Client: The target is the putative Se/S carrier protein-like domain-containing protein from Clostridium.

Target sequence: METIYIITFHSANNSLLAYKLLKNCRLKVVMIQTPCRLSAGCARSIEVKEKDIDTAVSTIKENSLSIQGIYKKFINPNTRRYDYVEVYY

Starting nanobody, numbered sequentially along the chain: EVQLVESGGGLVQPGRSLTLSCAASGSSINLNQMGWYRQAPGKQRELVAAIVDEFAFYADSVKGRFTISRDNAKNSIYLQMNSLRPEDTALYYCARLRTPRSTLSYWGQGTQVTVSS

The predicted pose of the binder on its target:
Amino acid sequence: METIYIITFHSANNSLLAYKLLKNCRLKVVMIQTPCRLSAGCARSIEVKEKDIDTAVSTIKENSLSIQGIYKKFINPNTRRYDYVEVYY
Amino acid sequence: EVQLVESGGGLVQPGRSLTLSCAASGSSINLNQMGWYRQAPGKQRELVAAIVDEFAFYADSVKGRFTISRDNAKNSIYLQMNSLRPEDTALYYCARLRTPRSTLSYWGQGTQVTVSS
């Protein structure tokens, strides 16, 4: 089972720039509405698969674009809903 | 060989405007993802504005005051800076935004912008 990550940003501008840079690197990323539990200052975040998370984060950081948080997405077995745990890169 | 040359910096009073230019040399340069960075003494380099394909990005500190543009016919990128403030004082660089497959990092020498009474 492939782990899904969410990258959150401080603003919508930051998330859109990051999205376009990652798409231009041919990474398979998805722009999503930021999950309510993560309550970022930006309404949009980037969903990325485990195989691409290292490349995505390094690309964003190399261009001096700040990340608010990075989260692993999983199904909580008690609630059967998506839940998130913050990770650090 | 690709070279980026910044120009247009100077000493100006608060509230004034400057236009920075970035001339790229090289017959096949693609300006599809270019950015303006700035670095003040003792601070980390900051991405100020970027143009990626048709999308323009601005840092919150300059949004509404600065405008990035691209002229492919002149192989140039511009940064129009209006309503300048003392905190905009920095060395400004243009650069191609980096990707994991980028083999070279291209930076010019920068152009100094000083906003002071």
């Amino acid at each position: 089972m492939e782990t899904i990550y969410i990258i959150t940003f401080h603003s919508a501008n930051n998330s859109l720039l990051a999205y376009k840079l990652l798409k231009n690197c041919r990474l398979k990323v998805v722009m999503i509405q930021t999950p309510c539990r993560l309550s970022a200052g930006c309404a949009r975040s980037i969903e990325v698969k485990e195989k691409d998370i290292d490349t995505a984060v390094s690309t964003i950081k190399e261009n001096s674009l700040s990340i608010q948080g990075i989260y692993k997405k999983f199904i909580n077995p008690n609630t059967r809903r998506y839940d998130y745990v913050e990770v650090y890169y | 060989e690709v070279q980026l040359v910044e120009s247009g910096g100077g000493l100006v009073q608060p509230g004034r405007s400057l236009t920075l230019s970035c001339a790229a040399s090289g017959s096949s340069i693609n300006l599809n993802q270019m950015g303006w960075y700035r670095q003040a003494p003792g601070k980390q380099r900051e991405l100020v504005a970027a143009i990626v394909d048709e999308f323009a990005f601005y840092a919150d500190s300059v949004k509404g005051r600065f405008t990035i543009s691209r002229d492919n016919a002149k192989n140039s990128i511009y940064l129009q800076m209006n309503s300048l403030r003392p905190e905009d004082t920095a060395l400004y660089y243009c650069a191609r935004l980096r990707t994991p497959r980028s083999t070279l990092s291209y930076w010019g020498q920068g152009t100094q912008v000083t906003v002071s009474s």

Consultant: Every structure and binding outcome here is a computed prediction, not a measurement.

Client: For the first step, does F57H in the binder help or hurt?

Consultant: It hurts predicted binding. F57, in CDR2, lies against the target's N13, N14, L17 and L65. Histidine adds a hydrogen bond to N13 but loses L65, which suggests that a larger, more hydrophobic ring suits this patch. The starting design remains the baseline.

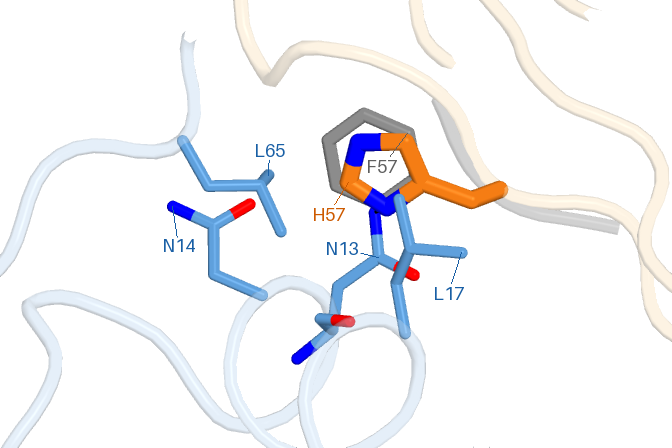
F57H beside target N13, N14, L17 and L65, with the old side chain gray, the new one orange and target residues blue. Here and below, any dashes link polar atoms that lie close in one sampled model; some don't hold up in repeat predictions, and the text doesn't count them.

Client: Is the binder improved by L97I?

Consultant: It appears not; predicted binding worsens sharply. L97, in CDR3, rests against target L21 and N63, whereas the isoleucine variant has no reliable placement. The two side chains are similarly hydrophobic, so the position of the branch probably matters.

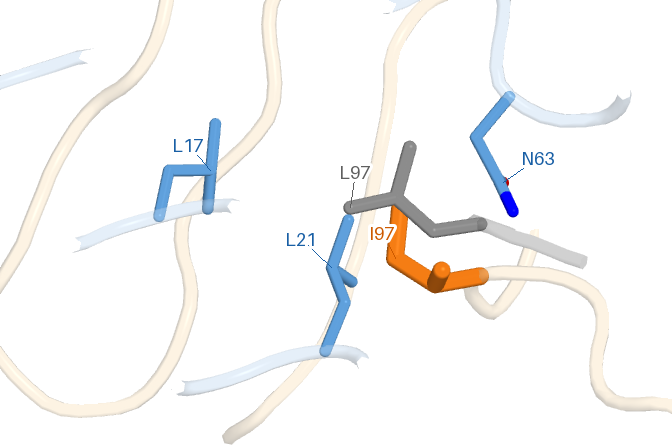
L97I with target L17, L21 and N63.

Client: True or false: N32Y makes it a weaker binder.

Consultant: True, it is predicted to be far weaker. N32, in CDR1, only grazes target N24, and with tyrosine the binding arrangement becomes uncertain. The ring may be too bulky, though such a faint original contact explains little.

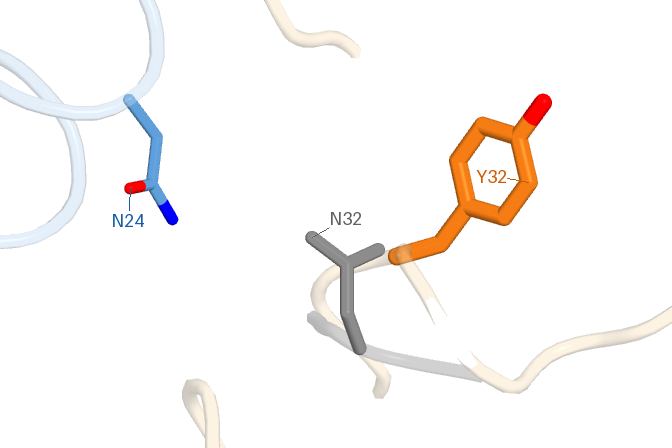
N32Y laid onto the baseline's pose, near target N24.

Client: I'm deciding whether to order Q33W+P100N. Does it bind better or worse than the baseline?

Consultant: Worse; modelled binding drops steeply, and no dependable complex emerges. In the baseline, Q33 in CDR1 hydrogen-bonds to target N24, while P100 in CDR3 nestles against target C25, T55 and T59. Tryptophan adds bulk and asparagine gives up proline's rigid ring, so either could be responsible.

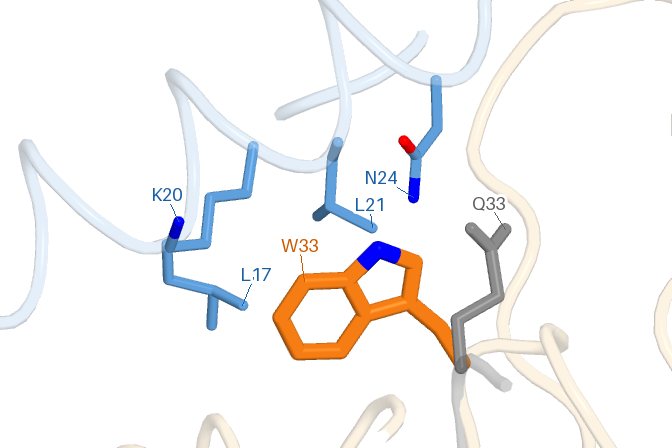
Q33W laid onto the baseline's pose, with target L17, K20, L21 and N24.

Client: Where does T99N land relative to the baseline?

Consultant: On par, by prediction. Either side chain at this CDR3 position touches target C25, so that contact seems to tolerate both small polar residues. The baseline keeps T99.

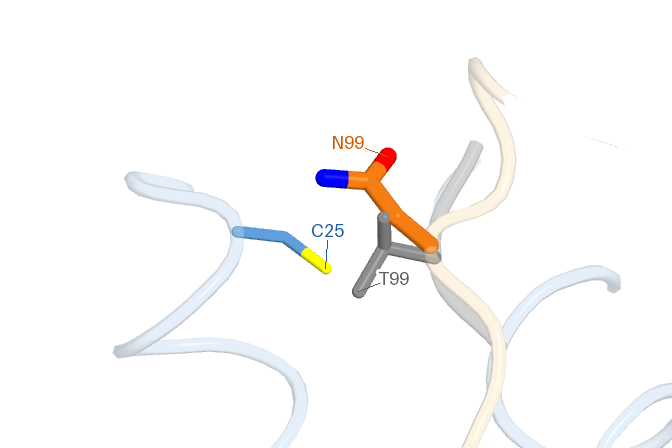
T99N beside target C25.

Client: Does D53L help or hurt?

Consultant: It is predicted to hurt. D53, in CDR2, hydrogen-bonds to target N24. Leucine's side chain cannot make that bond and only brushes N24, which probably accounts for the loss.

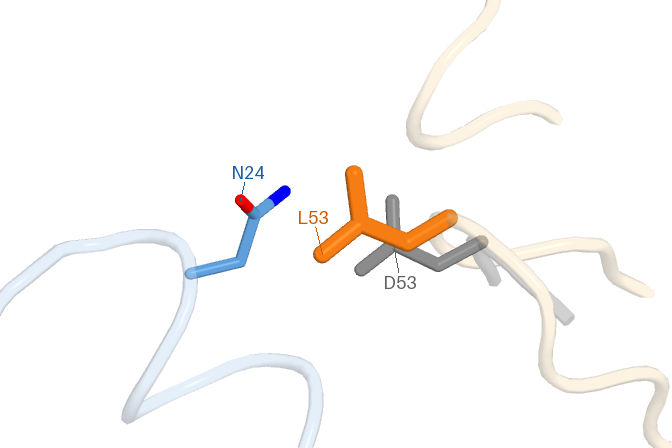
D53L beside target N24.

Client: Is the binder improved by F55D?

Consultant: It appears so; predicted binding strengthens. F55, in CDR2, leans on target L16, L17 and K20, and aspartate trades that packing for a salt bridge to K20. The binder's D53 also gains a salt bridge to K20, and both it and V52 now sit against that lysine.

Binder Q33 loses its hydrogen bond to target N24, and binder F57 its contact with target N13, but surrounding the positive lysine with acidic groups seems to outweigh both losses. F55D joins the baseline.

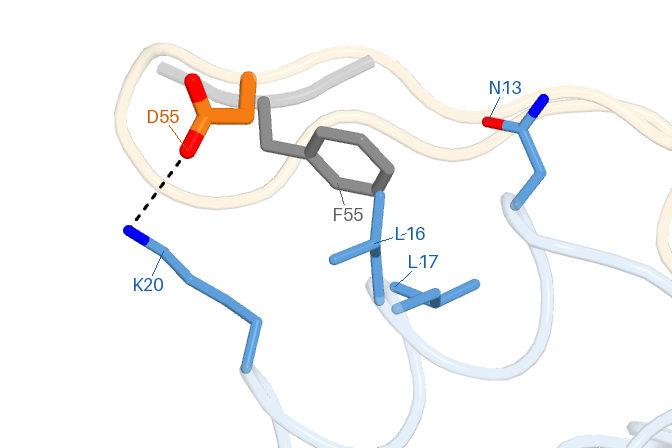
F55D with target N13, L16, L17 and K20.

Client: True or false: D53Y weakens this new baseline.

Consultant: True, computed binding is weaker. Tyrosine lies against target N24 but gives up aspartate's hydrogen bond there, along with the salt bridge and packing at target K20. A new contact between binder R98 and target E62 apparently does not compensate.

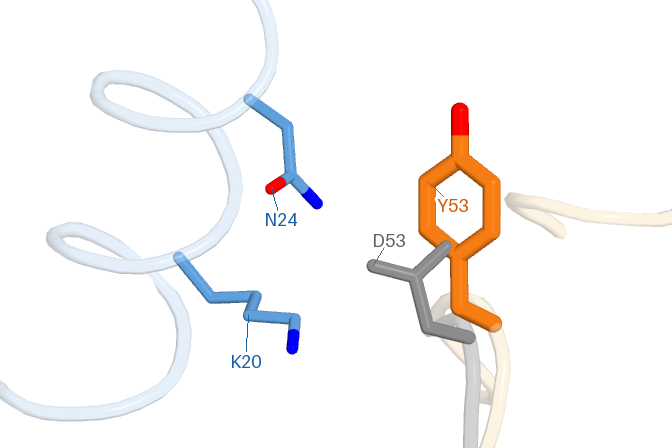
D53Y with target K20 and N24.

Client: If I order V52T, should I expect better or worse binding?

Consultant: Much worse, by prediction. V52, in CDR2, sits against target K20, and the threonine variant cannot be placed with confidence. Threonine is nearly the same shape but swaps a methyl for a hydroxyl, so this spot probably needs a nonpolar surface.

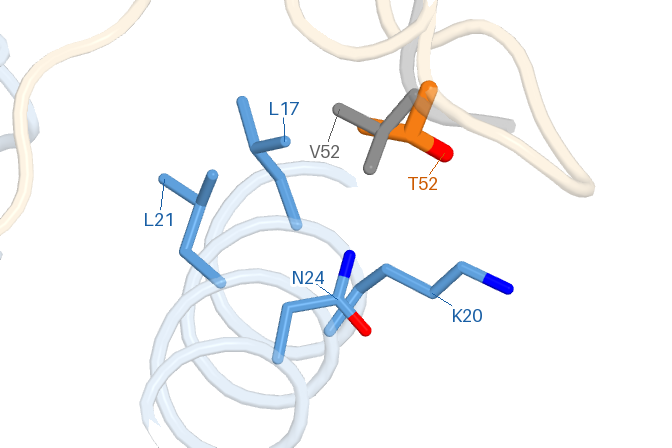
V52T laid onto the baseline's pose, with target L17, K20, L21 and N24.

Client: Where does Q33K+M34A land?

Consultant: Far below the baseline in predicted binding, with no trustworthy pose. In CDR1, Q33 now only skims target L21 and N24, and M34 has no consistent target contact. Lysine may bring an unwelcome charge, or alanine may hollow out the nanobody's core, where this methionine usually points. This step cannot separate the two.

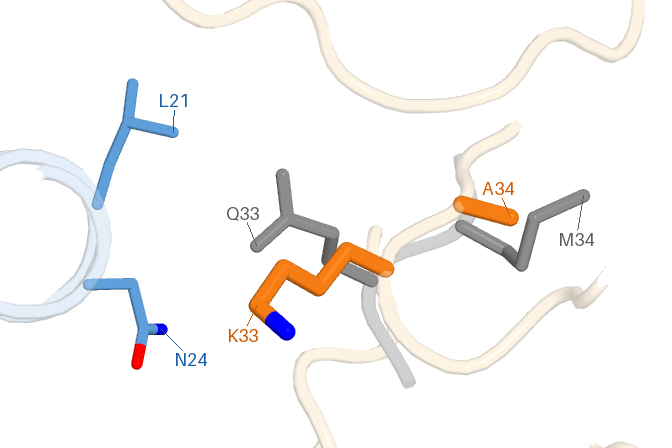
Q33K+M34A with target L21 and N24.

Client: Does T103P help or hurt?

Consultant: It helps predicted binding and is carried forward. Neither residue at this CDR3 position keeps contact with the target. Elsewhere, binder V52 gains contact with target L21, while binder P100 loses target T55. Proline may stiffen the loop in a useful shape, but the contacts alone don't explain the gain.

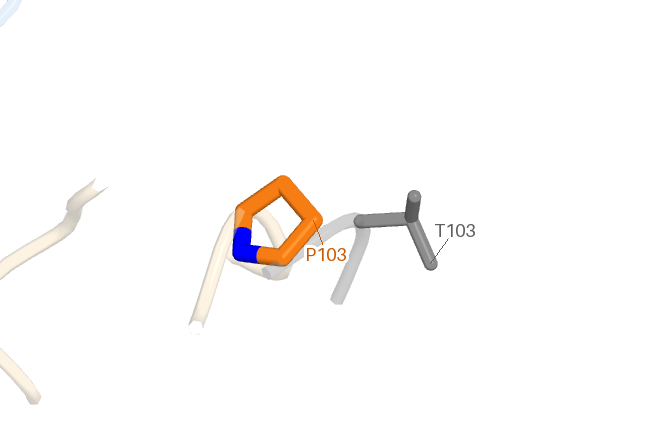
T103P, with no target residue near enough to be drawn.

Client: Is the binder improved by F57Y+L104K?

Consultant: It appears so; modelled binding improves, and both mutations enter the baseline. By now F57 lies against target L16, L17 and K20, and tyrosine keeps those contacts. Position 104, in CDR3, makes no lasting target contact as leucine or lysine. The contacts show no cause, and neither mutation can take the credit alone.

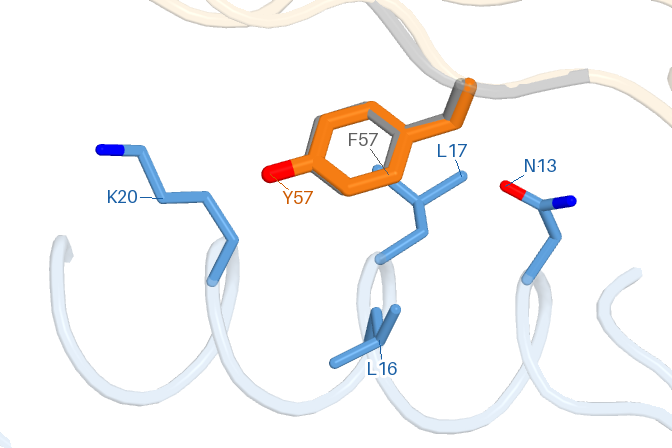
F57Y with target N13, L16, L17 and K20.

Client: True or false: D53Y weakens binding on this updated baseline.

Consultant: True, it is again predicted to be weaker. The salt bridge to target K20 and hydrogen bond to target N24 give way to glancing contacts, and binder V52 loses target L21. An aromatic ring seems a poor substitute for the compact, charged aspartate.

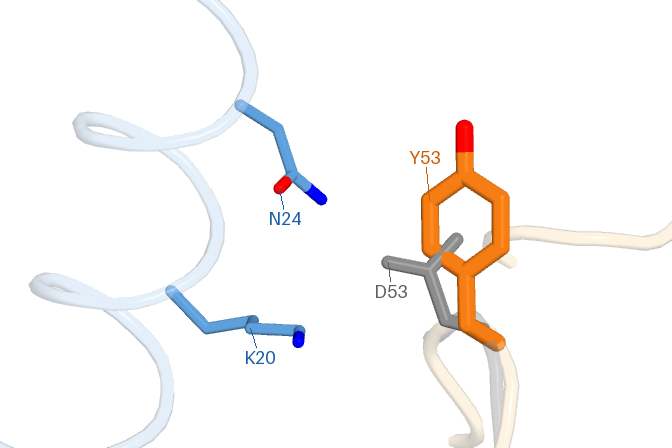
D53Y on the updated baseline, with target K20 and N24.

Client: I'm considering ordering L97Q. Does it bind better or worse?

Consultant: Worse; expected binding drops a long way. Glutamine still reaches target L21 and N63. Binder T99 loses target L21, while binder D60 gains a hydrogen bond to target N13 and binder R98 a salt bridge to target E62. Those shifts hardly explain so large a drop, but burying a polar amide against L21 may be costly. Together with L97I, this suggests that both leucine's shape and its hydrophobicity count.

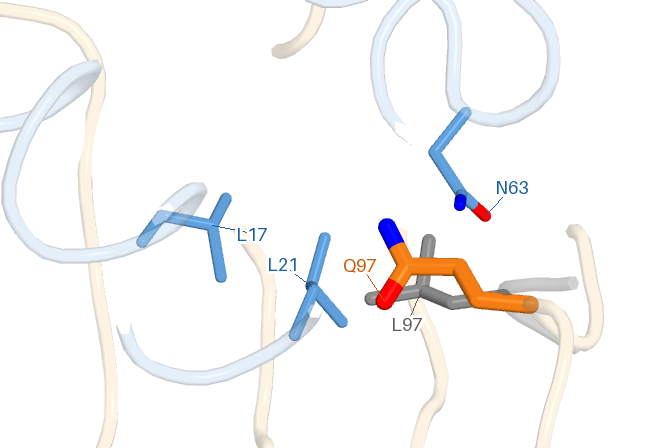
L97Q with target L17, L21 and N63.

Client: Where does R101L land relative to the baseline?

Consultant: About level in the predictions. R101, in CDR3, touches target C25 and sits near the similarly positive target R26. Leucine keeps the C25 contact and removes that charge pairing, so any repulsion seems to cost little. R101 stays.

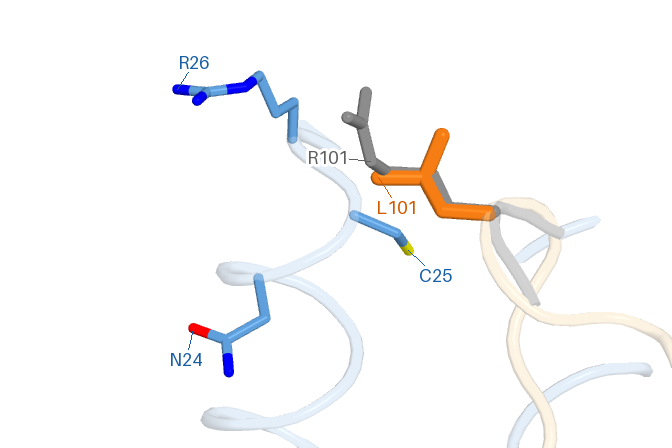
R101L with target N24, C25 and R26.

Client: Does D53N+Y58R help or hurt?

Consultant: It hurts predicted binding badly. Binder N53 keeps the hydrogen bond to target N24 but loses the salt bridge and packing at K20. Also in CDR2, Y58 has a backbone hydrogen bond to target N13, which R58 scarcely reaches.

Binder Y57 shifts from target L16 and K20 toward N13, while binder Q33 regains its bond to target N24 and binder V52 meets target L17. Losing the charge at 53 plausibly contributes, but Y58R may too.

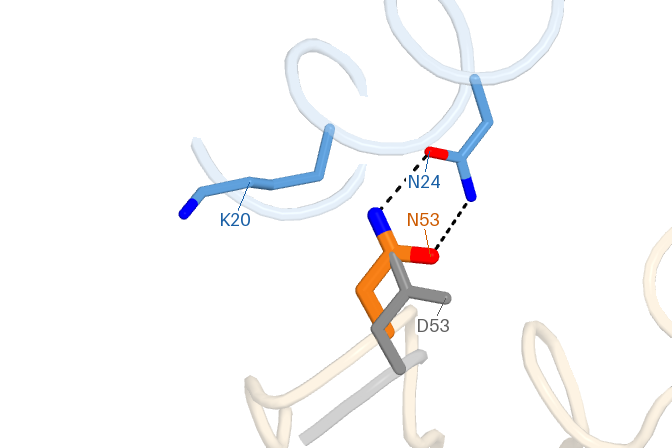
D53N with target K20 and N24.

Client: Which design ranks best overall?

Consultant: The one carrying F55D+F57Y+T103P+L104K. It is predicted to bind far better than the start, with a confidently modelled interface.

Its sequence: EVQLVESGGGLVQPGRSLTLSCAASGSSINLNQMGWYRQAPGKQRELVAAIVDEDAYYADSVKGRFTISRDNAKNSIYLQMNSLRPEDTALYYCARLRTPRSPKSYWGQGTQVTVSS

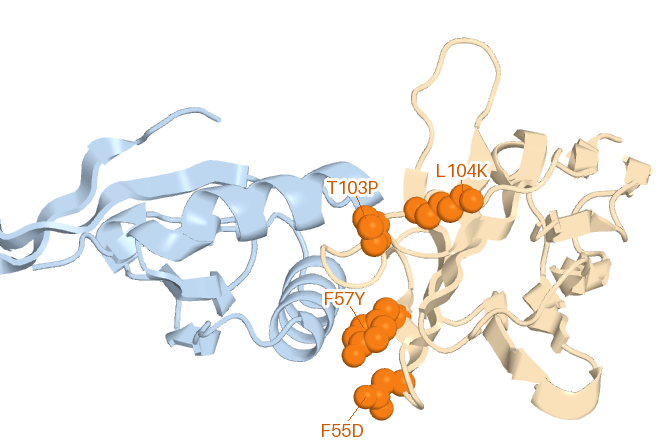
The whole final complex, with the target pale blue, the binder pale orange and side chains that differ from the start as orange spheres.

Client: So what does this target want from a binder?

Consultant: The predictions favor aspartates at binder positions 53 and 55, both pairing with K20 on a target helix, with D53 also bonding to target N24. They favor hydrophobic cover for the target's L16, L17 and L21, supplied by binder A50, V52, L97 and a phenylalanine or tyrosine at 57.

Around that core, framework Y37 and the R98 backbone hydrogen-bond to target N63, the Y58 backbone bonds to target N13, and binder residues 99 to 101 cover target C25, with some latitude at 99 and 101. Away from direct contact, proline is favored at 103, while K104 is supported only alongside Y57.

The predictions argue against replacing D53 or L97, and against threonine at 52, histidine at 57 or tyrosine at 32. Q33W+P100N, Q33K+M34A and D53N+Y58R are disfavored as pairs, with each mutation's share unresolved.